# Designing a minibinder against peptidyl-tRNA hydrolase

The target is a peptidyl-tRNA hydrolase from Bilateria.

Target sequence: MLDTGSLTSMAIGAGIGLIIGWITRSRLYRNVGNVSAFRTATGSSDGFFKGPKEEHKLVLVVRNDLKMSKGKIAAQCSHAAVACVAQMQISDPETLKRWLDLGQAKVVVKINDEESMLAVEKKARSLGLNTKIIRDAGRTQVAPSTRTVLGVGPAPVSVLDEVTGHLKLM

Starting minibinder: HHEGGEGEEEEEEEEEERSRRRNPKIIAYVDEALRQFLNLTKQGKVEEAWANHPAHLEELEQVPDDQ

Structure prediction before any mutation:
């Protein structure tokens, strides 16, 4: 029963990704008999400065004001996650691969209106982050083309926290 | 929201952790959907991955809350 408080994204809010990043960095950093600690991690040298084991996550921003059922939320989040991965396979496959290798961490956060969601997307794009907004087809529960979930990333936690770190966990 | 300031009481700690993870079920469904999609794309079956993705999610949307 380790990391109970450290790994619960809810209790730390914006800091959960940072905690995962620090844990990974600590294990890598501590291990050196050789001056080239950043070179000893062969194939990870650029990741050493960016943290090759620096935590990455995918953030799923859910419109809580829509009052979607849990099944609907799960489905819409799944659409967003898959779409973000598909986009990243083309636009930035190296960052995608790091996120995959590091365990594919995901964080679900809530937001209460469309304008706030659009502002988050705009900020994310201004930082070069991958984004995708899922629009519901209108078959159930919400009007057609309703923006239901915004996916941001996958990307390093530090960059994502600049955009979504103020949002509460869902 | 209970931050769980108590120490290492085994049973109480698990309940607080569960409470702090309000929607672990959503994450689990996303994990599974993504796992299935990635498995097919690793096999080079990208078009099949897209074809299979929406169908099972439509069934999931019909599942009522656990009221």
């Amino acid at each position: 029963m380790l990391d109970t408080g450290s790994l619960t994204s809810m209790a730390i809010g914006a800091g959960i990704g940072l905690i995962i990043g620090w844990i990974t960095r600590s294990r890598l950093y501590r291990n050196v008999g050789n001056v080239s600690a950043f070179r000893t991690a062969t194939g990870s040298s650029d990741g050493f400065f960016k943290g090759p084991k620096e935590e990455h996550k995918l953030v799923l921003v859910v419109r809580n004001d829509l009052k979607m059922s849990k099944g609907k939320i799960a489905a819409q989040c799944s659409h967003a996650a898959v779409a973000c991965v598909a986009q990243m396979q083309i636009s930035d496959p190296e960052t995608l691969k790091r996120w995959l290798d590091l365990g594919q961490a995901k964080v679900v956060v809530k937001i209460n209106d469309e304008e706030s969601m659009l502002a988050v997307e705009k900020k994310a794009r201004s930082l070069g982050l991958n984004t995708k907004i899922i629009r519901d087809a209108g078959r159930t529960q919400v009007a057609p083309s309703t923006r239901t979930v915004l996916g941001v990333g996958p990307a390093p936690v530090s960059v994502l926290d600049e955009v979504t770190g103020h949002l509460k966990l869902m | 929201h209970h931050e769980g300031g108590e120490g290492e009481e085994e049973e109480e700690e698990e309940e607080e952790e569960r409470s702090r993870r309000r929607n672990p079920k959503i994450i689990a469904y996303v994990d599974e959907a993504l796992r299935q999609f990635l498995n097919l794309t690793k096999q080079g079956k990208v078009e099949e991955a897209w074809a299979n993705h929406p169908a099972h999610l439509e069934e999931l949307e019909q599942v009522p809350d656990d009221q």

All structures and binding outcomes here are predictions from computer modelling, not measurements.

## The margins of the interface

Following L38A, the binder is predicted to bind the target more weakly than the starting design does. Leu38, in the binder's second helix, only grazes the target's Val85 and Leu100, and alanine makes no steady contact. The binder shifts, and its Leu57 loses the target's Ser78. Even at this margin, a longer nonpolar side chain may help seat the helix. The starting design remains the running best.

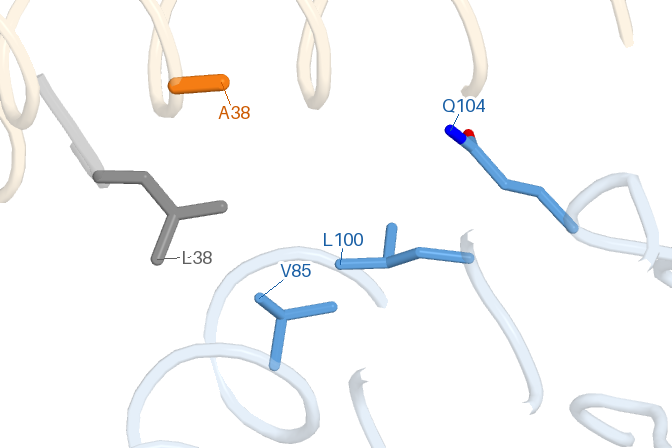
L38A beside the target's Val85, Leu100 and Gln104, with the old side chain gray, the new one orange and target residues blue. Here and below, any dashes link polar atoms that lie close in one sampled model; only those that persist from model to model count as bonds in the text.

Think of E17K/E61M as a predicted downgrade to binding. Position 17, in the first helix, has no steady contact before or after. Glu61, in the third helix, packs against the target's Lys72 and Ala75, forms a salt bridge with Lys72 and hydrogen-bonds to Gln76. Uncharged methionine keeps none of this, and the binder's His53 and Leu57 also lose contacts. Losing the glutamate is the likelier cause, though the pairing prevents a firm assignment. Neither change is kept.

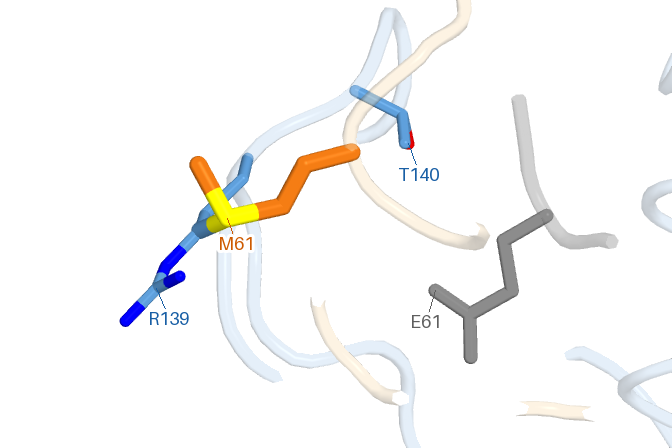
E61M near the target's Arg139 and Thr140, with the old binder laid onto the new pose.

With E14A/D31N, the binder's modelled hold on the target is about the same. Position 14 makes no steady contact in either form. In the second helix, Asp31 forms a salt bridge with the target's Lys106, and asparagine replaces it with a hydrogen bond. A neutral polar partner appears sufficient for this lysine. The running best stays as it is.

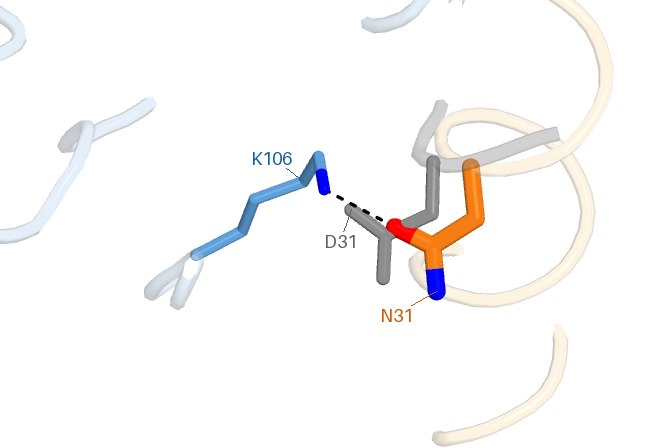
D31N and the target's Lys106, with the old binder superimposed on the new pose.

Following E8D, the binder is expected to bind about as strongly as before. The change shortens a side chain in the first helix while preserving its charge. The pose moves, but neither residue engages the target steadily, and the change is set aside.

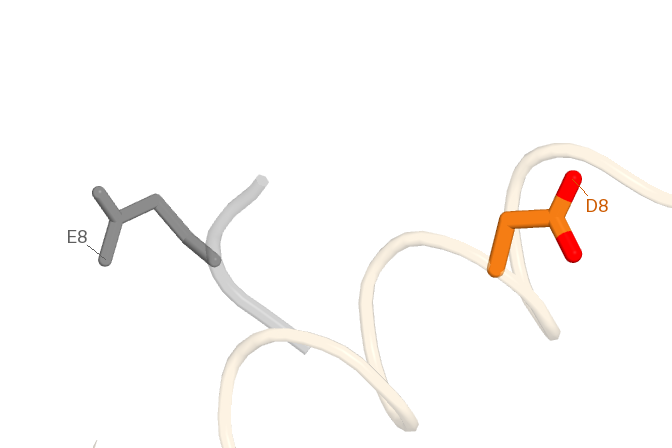
E8D, with the old binder laid onto the new pose and no target residue close enough to draw.

## Along the third helix

Think of H53M as a large predicted upgrade to binding. His53 lies against the target's Ser78, His79 and Val82 and hydrogen-bonds to His79, whereas methionine touches only Val82. As the binder resettles, its Ile27 meets the target's Lys106, and the backbone of its Asp65 gains a hydrogen bond to Lys70. Other contacts disappear, including the salt bridge from the binder's Glu58 to Arg139.

A flexible, nonpolar side chain may suit the valine's surface better than a polar ring, although the contacts alone do not explain so large a gain. This mutant becomes the running best, and Met53 is carried forward.

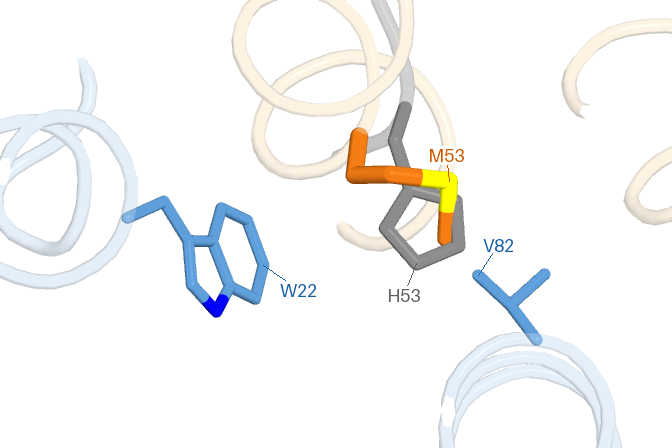
H53M near the target's Trp22 and Val82, with the old binder overlaid on the new pose.

With V46Q/L57I, the predicted hold on the target loosens sharply. Gln46 adds a hydrogen bond to the target's Gln89, where valine had no steady contact. Ile57 touches the target's Ala75 and His79 just as leucine did, while the binder's Ile27 loses Lys106. These differences hardly account for the drop. Isoleucine branches close to the backbone and may fit the helix less well, but neither change is tested alone. Both are discarded.

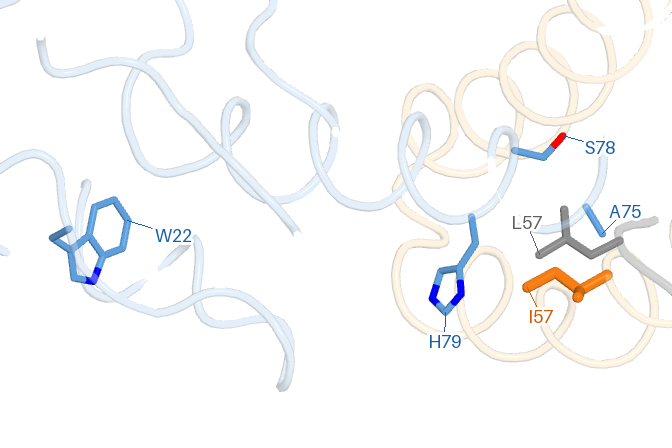
L57I among the target's Trp22, Ala75, Ser78 and His79.

Following L57S/E61L, the binder is predicted to bind far more weakly. Small, polar serine gives up Leu57's packing on the target's Ala75 and His79. Leucine at 61 loses the glutamate's packing and its salt bridge to Lys72. Two neighboring turns of the helix thus lose their grip, and new contacts made by the binder's Leu34 and Met53 evidently do not compensate. The H53M mutant remains the running best.

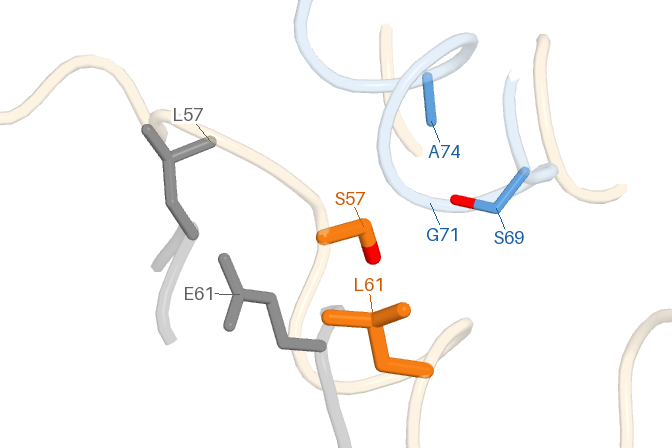
L57S/E61L with the target's Ser69, Gly71 and Ala74, the old binder laid onto the new pose.

Think of N52V as a steep downgrade to predicted binding. Neither residue at this third-helix position touches the target steadily, so direct contacts offer no explanation. The binder shifts and its Ile27 leaves the target's Lys106, which suggests an indirect effect on how the helices sit. Asn52 is retained.

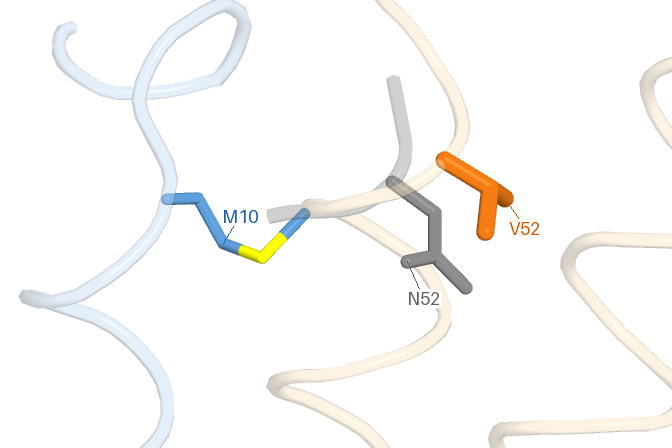
N52V near the target's Met10.

## The second helix and the tail

With I26T/L34M, the modelled hold becomes much looser. Ile26 covers the target's Ile73, Ala74 and Cys77, while the smaller, more polar threonine reaches only Cys77. Methionine at 34 keeps leucine's contacts with the target's Ala81 and Val85 but trades Val82 for Trp99 and Lys106. The binder's Val30 also loses the target's Leu60. Poorer coverage of this nonpolar surface is a plausible cause, though the two changes cannot be separated. Neither is adopted.

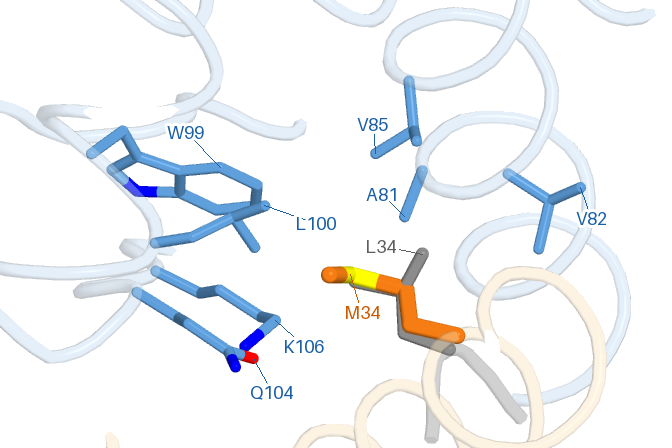
L34M surrounded by target residues including Ala81, Val82, Val85, Trp99 and Lys106.

Following L38R/V46I, the binder is expected to bind much more weakly. Leu38 brushes the target's Val85, Gln89 and Leu100, and arginine packs against Leu100 alone. Position 46 has no steady contact either way, and the binder's Ile27 again loses Lys106. A charged group may be unwelcome on this largely nonpolar patch, but the change at 46 could also contribute. The mutant is dropped.

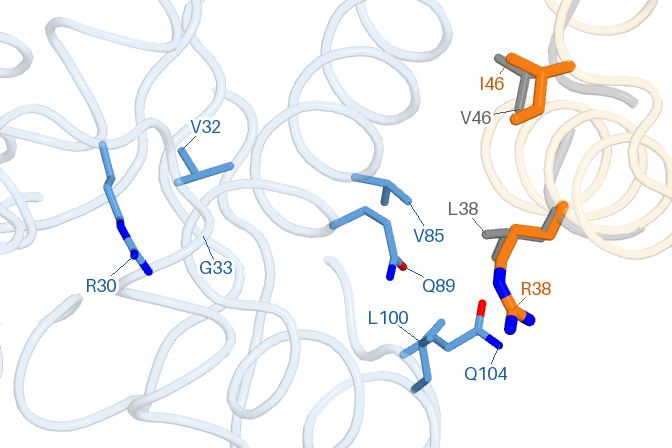
L38R/V46I with target residues including Val85, Gln89, Leu100 and Gln104.

Think of D66K as a large downgrade in modelled binding. Asp66, in the binder's C-terminal tail, lightly touches the target's Lys70, while lysine makes no steady contact. The neighboring Asp65 loses its backbone hydrogen bond to Lys70, and Ile27 loses the target's Lys106. Reversing the charge may push the tail away from the positive Lys70. Asp66 stays.

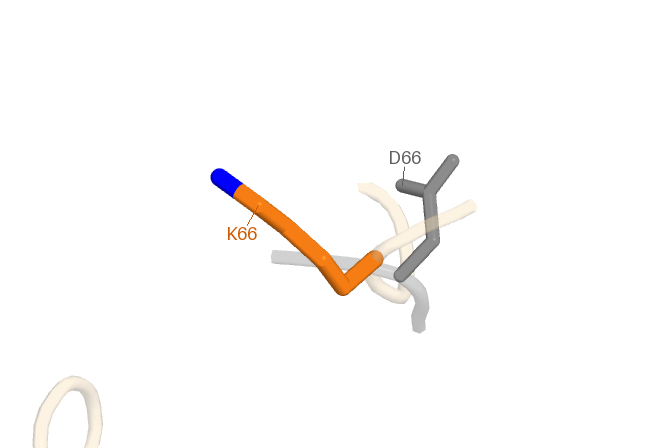
D66K, with no target residue near enough to be shown.

With D31N/L38M, the predicted hold is essentially unchanged. Asparagine again exchanges the salt bridge to the target's Lys106 for a hydrogen bond. Methionine packs against the target's Val85 and Leu100, which leucine only skims. Together with the alanine and arginine mutants, this suggests that position 38 suits a sizeable nonpolar residue, although closer contact brings no evident gain. The running best still carries only H53M.

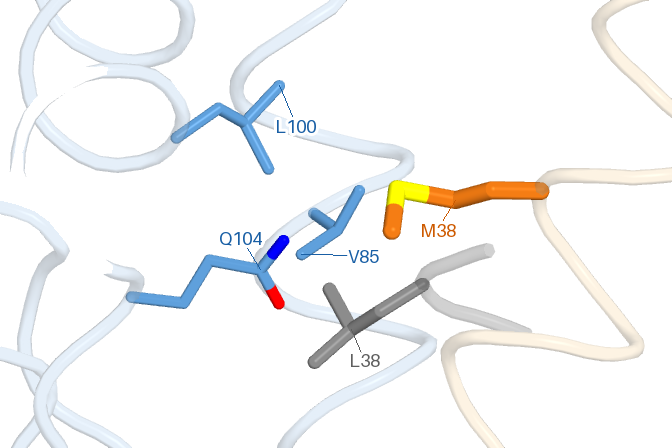
L38M beside the target's Val85, Leu100 and Gln104, with the old binder overlaid on the new pose.

## Across the helical face and its borders

Following I27W/L60W, the binder is predicted to bind far less strongly. Trp27 rests on the target's Lys106, as isoleucine did, and Trp60 adds Gly71 to leucine's contact with Ala75. The binder shifts, bringing its Glu15 to the target's Lys57 and Val107. However, its Glu61 loses the salt bridge to Lys72, and its Asp65 loses the backbone hydrogen bond to Lys70. One or both bulky rings may displace the binder from these polar anchors. Neither is kept.

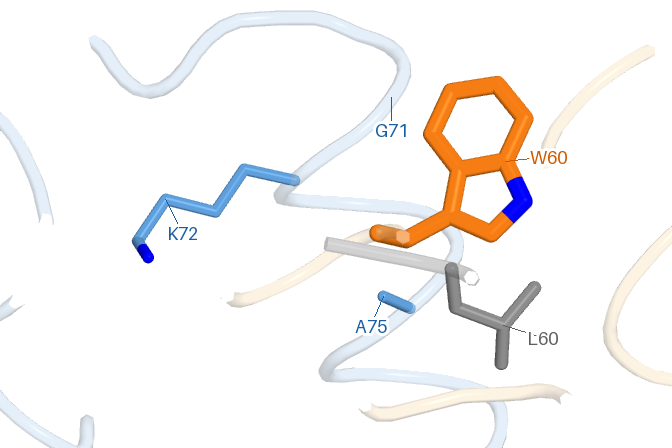
L60W against the target's Gly71, Lys72 and Ala75, with the old binder laid onto the new pose.

Think of W50M as a major predicted downgrade. Trp50, in the third helix, covers the target's Val82 and Ala86. Methionine loses both and makes only a glancing contact with the target's Tyr29. The contacts from the binder's Ile27 and Asp65 backbone to Lys106 and Lys70 also disappear. Nonpolar character alone seems insufficient here, probably because this surface needs the breadth of the ring. Trp50 is retained.

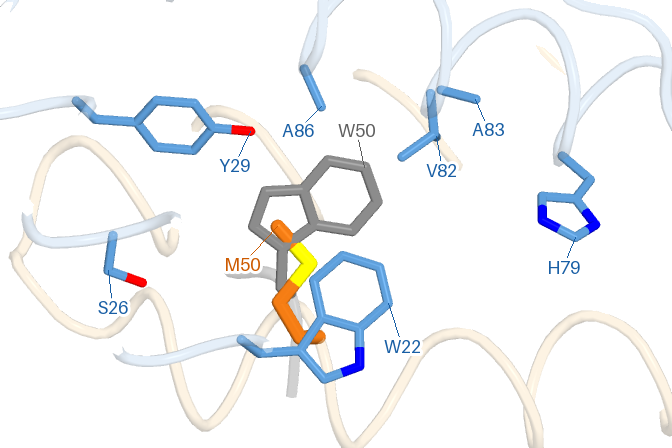
W50M among target residues including Trp22, Tyr29, Val82 and Ala86.

With Q67Y, the expected hold on the target loosens greatly. The binder's terminal glutamine just reaches the target's Lys70, whereas tyrosine finds no steady partner. The binder's Trp50 gains a contact with the target's Ile16, but Asp65 loses its backbone hydrogen bond to Lys70. As with D66K, a change in the tail may unsettle the attachment next to it. The running best is unaltered.

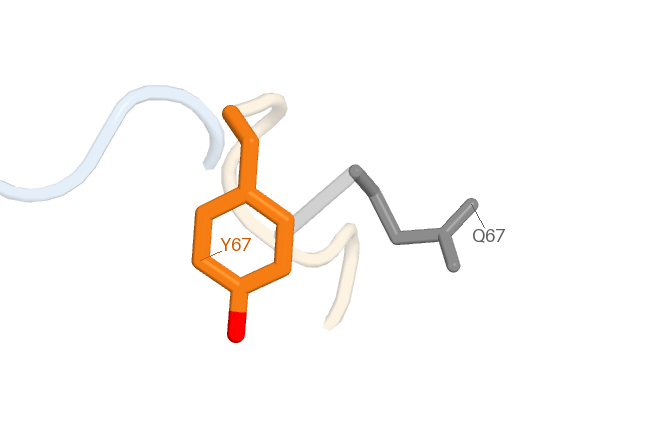
Q67Y, with the old binder superimposed on the new pose and no target residue within drawing range.

Following P54Y, the binder is predicted to bind about as strongly as before. Pro54, in the third helix, has no steady contact, while tyrosine packs against the target's His79. The binder's Met53, Leu57 and Leu60 pick up contacts along the same target helix, and its Ile27 loses Lys106. Additional contacts do not necessarily improve the prediction, and this change is not carried forward.

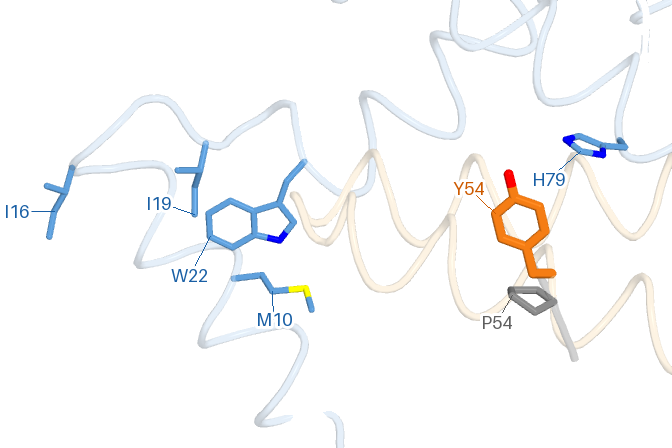
P54Y near the target's Met10, Ile16, Ile19, Trp22 and His79.

Think of I26L/V30I as a predicted upgrade to binding. Leu26 preserves the packing on the target's Ile73, Ala74 and Cys77 and extends it to Val108. Ile30, one carbon larger than valine, keeps the target's Leu60, Cys77 and Lys106 but gives up Ser78. The pair may fill the nonpolar surface between the target's helix and strands more snugly, though neither change can be credited alone.

The binder's Glu15 also gains a salt bridge to the target's Lys57 and packs on Val107, while approaching the like-charged Asp161. These contacts appeared with I27W/L60W too, so they do not ensure a gain. Ile27 loses Lys106, which shows that this contact is dispensable. Both changes are kept.

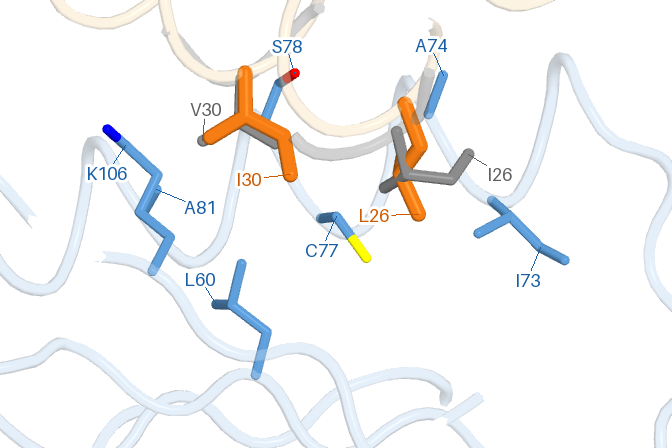
I26L/V30I with target residues including Leu60, Ile73, Ala74, Cys77 and Lys106.

## The whole interface

The best design overall is I26L/V30I/H53M. It is predicted to bind far more strongly than the starting design, and its interface is modelled with confidence.

Final sequence: HHEGGEGEEEEEEEEEERSRRRNPKLIAYIDEALRQFLNLTKQGKVEEAWANMPAHLEELEQVPDDQ

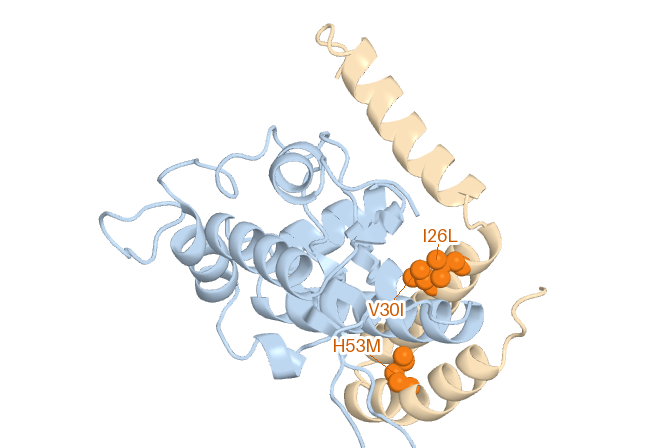
The final complex, with the target pale blue, the binder pale orange and the side chains that differ from the start as orange spheres.

The predictions favor a nonpolar face, formed by the binder's second and third helices, laid along the target helix that includes Ile73 through Ala86. On the binder, they favor leucine at 26 together with isoleucine at 30, the broad ring of Trp50, and methionine over histidine at 53. Leu34 and Leu57 are best retained, although the evidence comes from paired changes. Position 38 accepts leucine or methionine.

Around this face, the favored binder offers polar partners to the target's basic residues. Its Glu61 pairs with Lys72 and Arg139, its Glu58 also meets Arg139, and either aspartate or asparagine at 31 serves Lys106. The native tail sequence of the starting binder, Asp65, Asp66 and Gln67, supports hydrogen bonding to the target's Lys70.

In the binder, the predictions argue against shrinking the nonpolar side chains, replacing Glu61 with a hydrophobic residue, placing tryptophans at both 27 and 60, or putting lysine at 66 or tyrosine at 67. They also favor caution at positions such as 52, where a residue with no steady target contact can still matter greatly.